# Nanobody design against a bacterial GIY-YIG domain-containing protein

Target, a bacterial GIY-YIG domain-containing protein: MAEMVETVDQAEPPTYQLLIQVAQPVTVTVGRLGPCSFPAGRYVYTGSARRNMAARLARHLSPHKLLHWHIDYLLTAPGVQVVGTRLFDEPECQINRNMPGEVLIPGFGSTDCQAGCGSHLKYLGV

Starting nanobody, numbered sequentially along the chain: DVQLVESGGGLVQPGGSLRLSCAASGRTSSIYFMGWFRQAPGKEREFIGAITWSGGTTYYALSEKGRFTISRDNSKNTLYLQMNSLRPEDTAVYYCAALARPSYDSGVFLLYWGQGTLVTVSS

All structures and outcomes here are computed predictions rather than measurements.

(1) With F109I in CDR3, the binder is predicted to grip the target worse than the starting design, which remains the reference. Binder F109 rests against target L87, whereas the mutant has no reliably modelled position on the target. Isoleucine may be too small or the wrong shape to replace the ring.

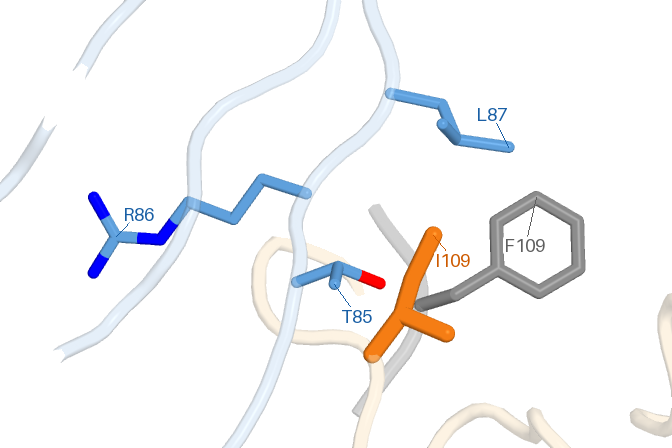
F109I beside target T85, R86 and L87, with the old side chain gray, the new one orange and target residues blue. Only one of the repeated predictions is pictured each time, with dashes for its possible hydrogen bonds; some don't hold up in repeat predictions, and the text doesn't count them.

(2) Introduce L110H in CDR3 and predicted binding hardly shifts, so the reference stands. The leucine only grazes target L19 and T85, and the histidine only grazes T85 and R86. Although the mutant loses some packing elsewhere, on target A58, L61 and V83, this side chain itself appears to contribute little.

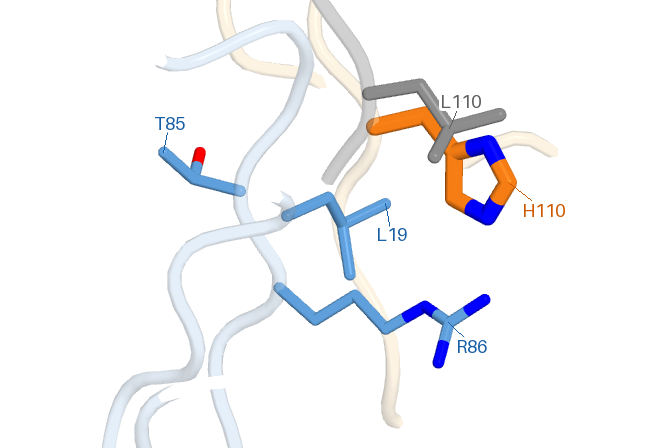
L110H beside target L19, T85 and R86.

(3) Were the binder to take on L111F in CDR3, the expected result would be a large improvement in binding. Leucine touches target V83, while phenylalanine also reaches L61 and V82 and forms a backbone-to-backbone hydrogen bond with V83. Elsewhere, binder Y59 gains packing against target N52. The larger ring probably bridges the target's helix and strand, settling CDR3 against the strand. This mutant becomes the reference.

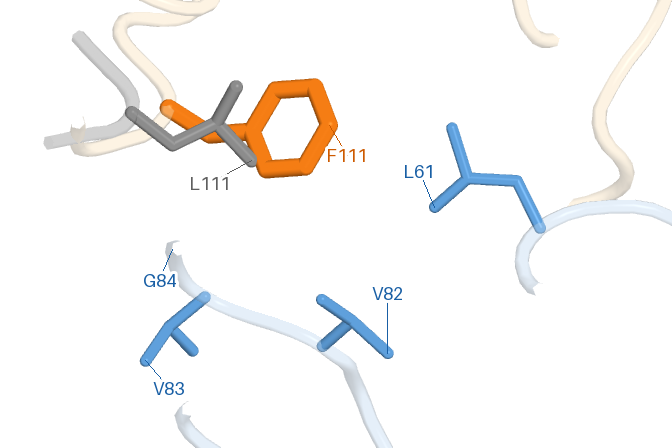
L111F beside target L61, V82, V83 and G84.

(4) Owing to F33Y in CDR1 and F109I together, the modelled complex weakens greatly, and neither is kept. In the reference, binder F33 lies against target L57 and L61, while binder F109 contacts target T85 and L87 and pairs backbones with T85. The mutant cannot be placed with confidence. F109I is already unfavorable in the starting design, so the share due to F33Y is unknown.

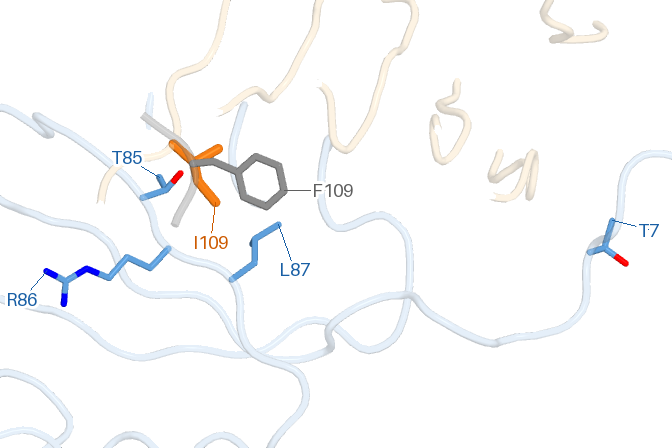
F109I beside target T7, T85, R86 and L87.

(5) With Y59I in CDR2 and V108S in CDR3, the binder is predicted to grip better. Isoleucine keeps the tyrosine's contacts with target A54, A55 and A58 but loses its hydrogen bond and packing with N52. Serine trades the valine's packing against target L19 and R86 for a hydrogen bond to R86. Binder L62 also gains packing and a backbone hydrogen bond with target S62. This comparison cannot divide the credit, and both substitutions enter the reference.

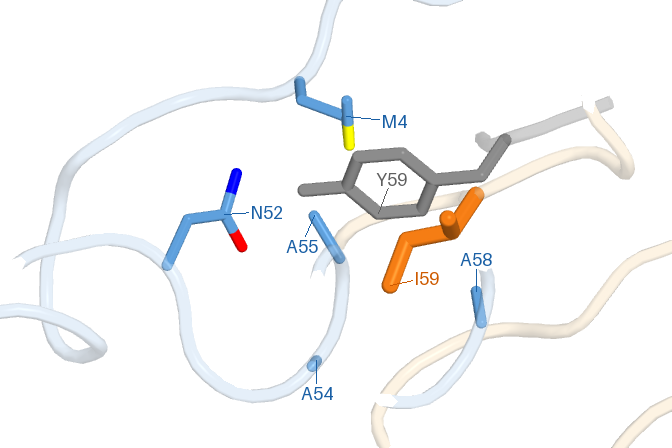
Y59I beside target N52, A54, A55 and A58.

(6) Introduce F109S and F111E and what you get is a steep decline in predicted binding. The two binder phenylalanines cover target L61, V82, V83, T85 and L87, and without them no dependable arrangement emerges. A small polar residue and a charged one probably suit this largely hydrophobic surface poorly, though their effects are not separated. The reference is unchanged.

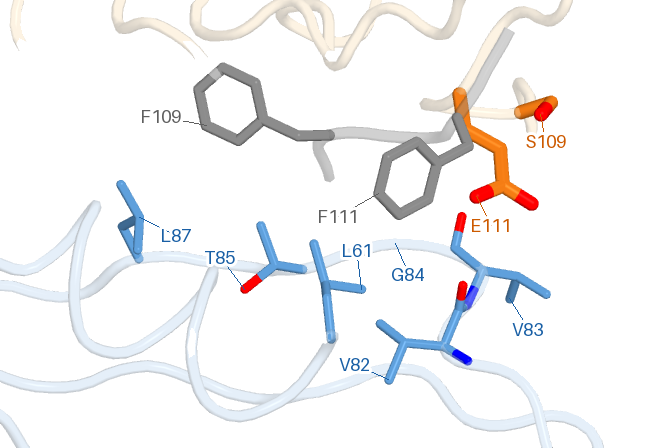
F109S and F111E, overlaid on the reference pose, beside target L61, V82, V83, T85 and L87.

(7) Were the binder to take on Y32S in CDR1, the predicted result would be a large loss of binding. Binder Y32 hydrogen-bonds to target E12 and leans on A54 and L87. The mutant's placement is uncertain, but serine is plausibly too short to do both jobs. Tyrosine stays.

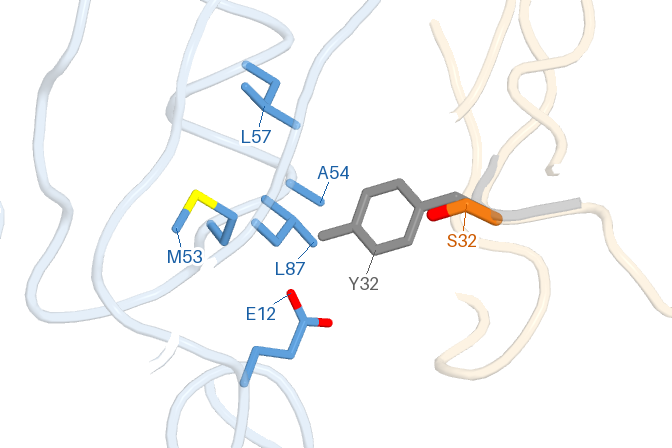
Y32S, overlaid on the reference pose, beside target E12, A54, L57 and L87.

(8) Owing to G55S in CDR2, the modelled complex weakens, so glycine stays. Neither residue makes a lasting contact with the target, and the contacts do not explain the result. Glycine may permit a loop shape that serine disfavors.

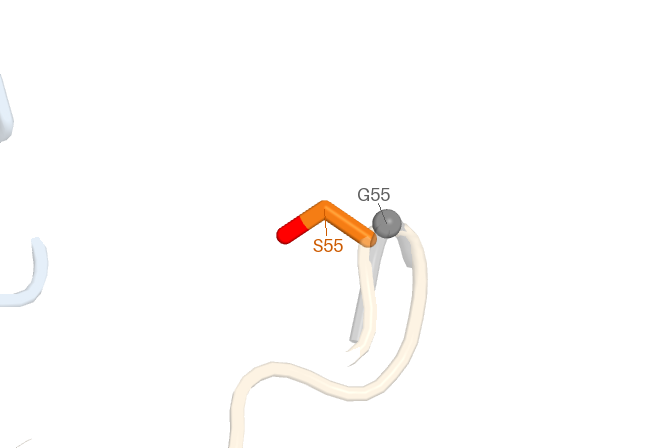
G55S, with no target residue near enough to draw.

(9) With F111I, the binder is expected to grip the target far worse. Isoleucine still touches target L61, V82 and V83, but the backbone hydrogen bond with V83 disappears. In the framework, binder E44 and L62 lose their hydrogen bonds to target G79 and S62, although binder F37 and E46 gain packing on target L61 and H64. Leucine also lacks the bond to target V83, suggesting that the ring helps position the backbone. The reference keeps F111.

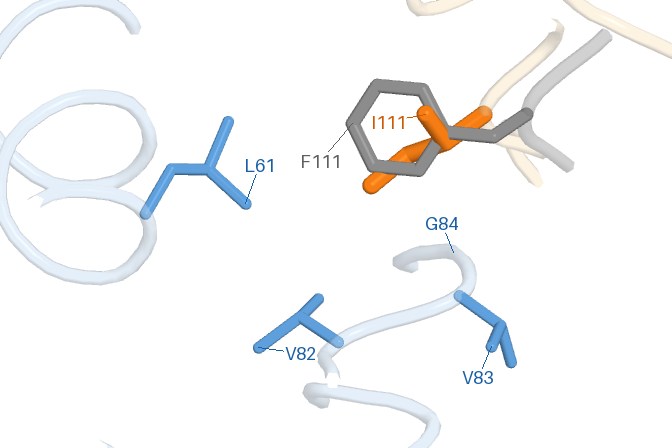
F111I beside target L61, V82, V83 and G84.

(10) Introduce I59W and computed binding declines sharply. Binder I59 sits against target A54, A55 and A58, while the tryptophan mutant yields no trustworthy model of the complex. Its double ring may be too bulky to fit against this alanine-rich helix face. The reference stands.

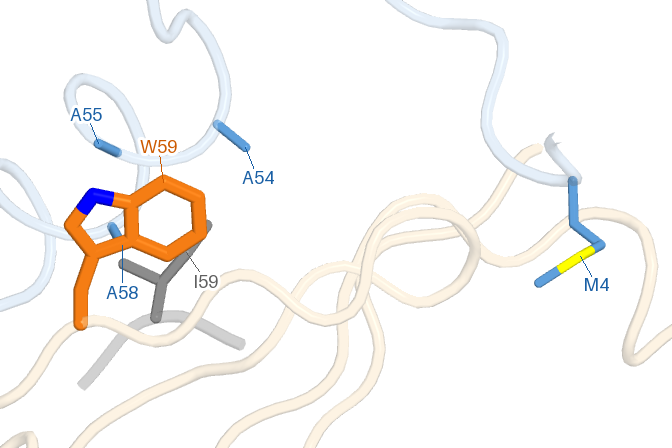
I59W beside target M4, A54, A55 and A58.

(11) Were the binder to take on Y32L and F33I, the result would be a large predicted loss of binding. Leucine gives up the tyrosine's hydrogen bond to target E12 and its packing, merely brushing target M4 and L57. At binder position 33, contacts move from target L57 and L61 to A54, L57 and A58. Some packing appears elsewhere, but the framework hydrogen bonds to target G79 and S62 vanish. The loss cannot be pinned on either substitution, and neither is kept.

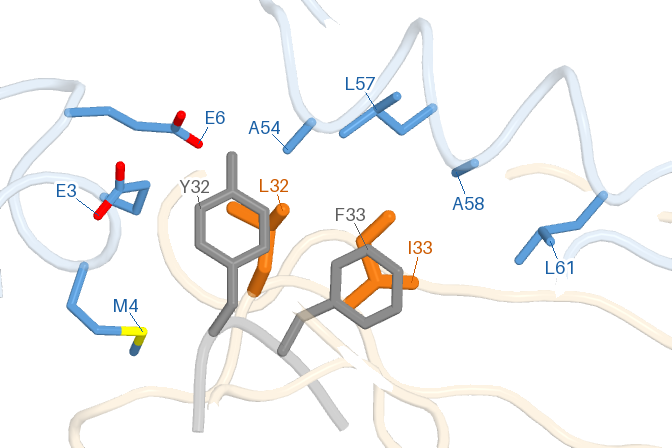
Y32L and F33I beside target M4, A54, L57, A58 and L61.

(12) Owing to S108D, the modelled complex weakens greatly. Serine hydrogen-bonds to target R86, whereas aspartate lies against that arginine and forms a salt bridge. These apparently favorable contacts do not explain the loss. Perhaps stripping water from the carboxylate costs more than the ion pair returns. Serine stays.

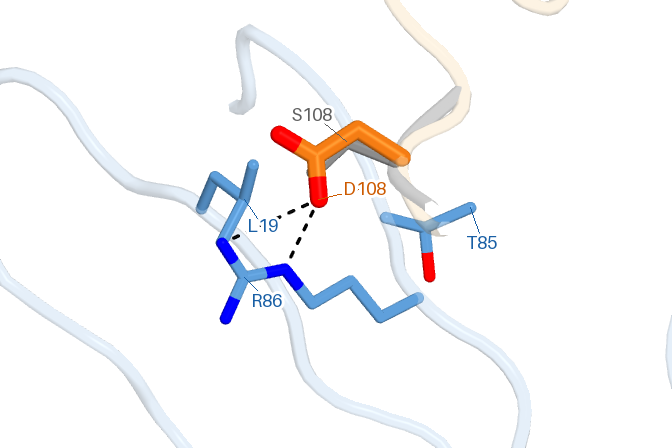
S108D beside target L19, T85 and R86.

(13) With I59Y, the binder is predicted to grip better, and this mutant becomes the reference. Tyrosine keeps the contacts with target A54, A55 and A58 and recovers its hydrogen bond and packing with N52, though binder Y32 loses touch with target L87. The design now differs from mutant 3 only by V108S, so the gain in mutant 5 evidently comes from the serine, in spite of the isoleucine.

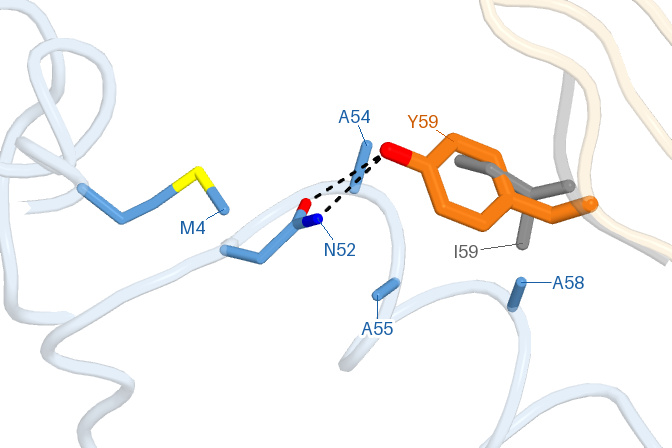
I59Y beside target N52, A54, A55 and A58.

(14) Introduce T52M in CDR2 along with F111M and what you get is a steep decline in expected binding. Binder T52 only skims target A54, while binder F111 engages target L61, V82 and V83. The mutant has no convincing docked position. Losing the ring is a plausible cause, but T52M may contribute too. Neither is carried forward.

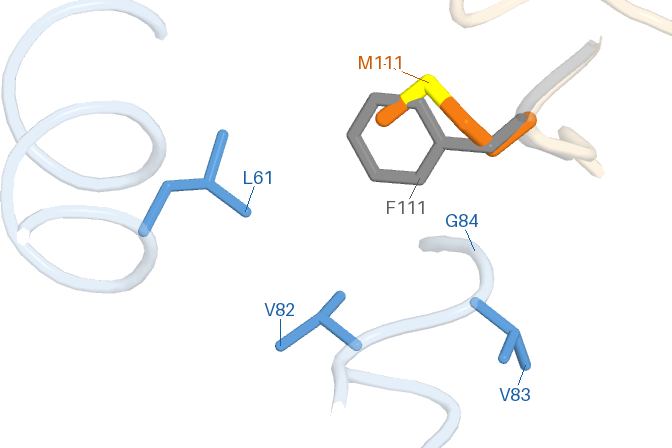
F111M, overlaid on the reference pose, beside target L61, V82, V83 and G84.

(15) Were the binder to take on Y59F, the predicted result would be a loss of binding. Phenylalanine preserves the packing against target N52, A54, A55 and A58 but lacks the hydrogen bond to N52. Since only the hydroxyl is removed, that bond probably accounts for tyrosine's advantage. The reference keeps Y59.

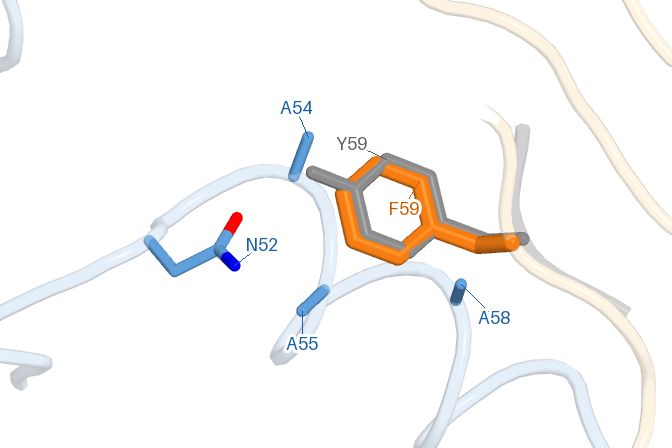
Y59F beside target N52, A54, A55 and A58.

The best design overall is mutant 13, which carries V108S and L111F. It is predicted to bind far better than the start, with a confidently modelled interface.

Final nanobody: DVQLVESGGGLVQPGGSLRLSCAASGRTSSIYFMGWFRQAPGKEREFIGAITWSGGTTYYALSEKGRFTISRDNSKNTLYLQMNSLRPEDTAVYYCAALARPSYDSGSFLFYWGQGTLVTVSS

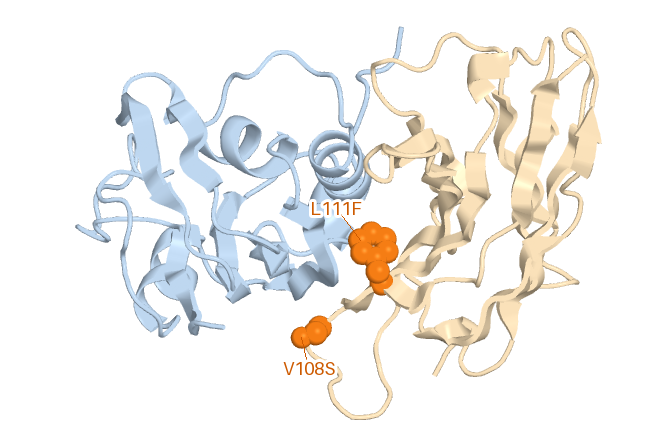
The whole final complex, with the target pale blue, the binder pale orange and the V108S and L111F side chains as orange spheres.

The predictions favor a binder that lays CDR3 along the target's V82–L87 strand while covering the neighboring helix with aromatic rings. Phenylalanine is preferred at binder positions 109 and 111, where hydrophobic packing accompanies backbone hydrogen bonds to target T85 and V83, respectively. At binder position 108, a small, neutral serine hydrogen-bonding to target R86 fares better than valine or aspartate.

Tyrosine is favored at binder positions 32 and 59, with the rings against the helix and hydrogen bonds to target E12 and N52. Binder F33, F37 and F47 gather around target L61, though none is tested alone, and binder position 110 tolerates histidine.

The predictions argue against aliphatic replacements for binder F109 or F111, shrinking Y32, putting tryptophan at 59 or removing its hydroxyl, and replacing G55 with serine. They also disfavor aspartate at binder position 108, even though it forms a salt bridge with the target.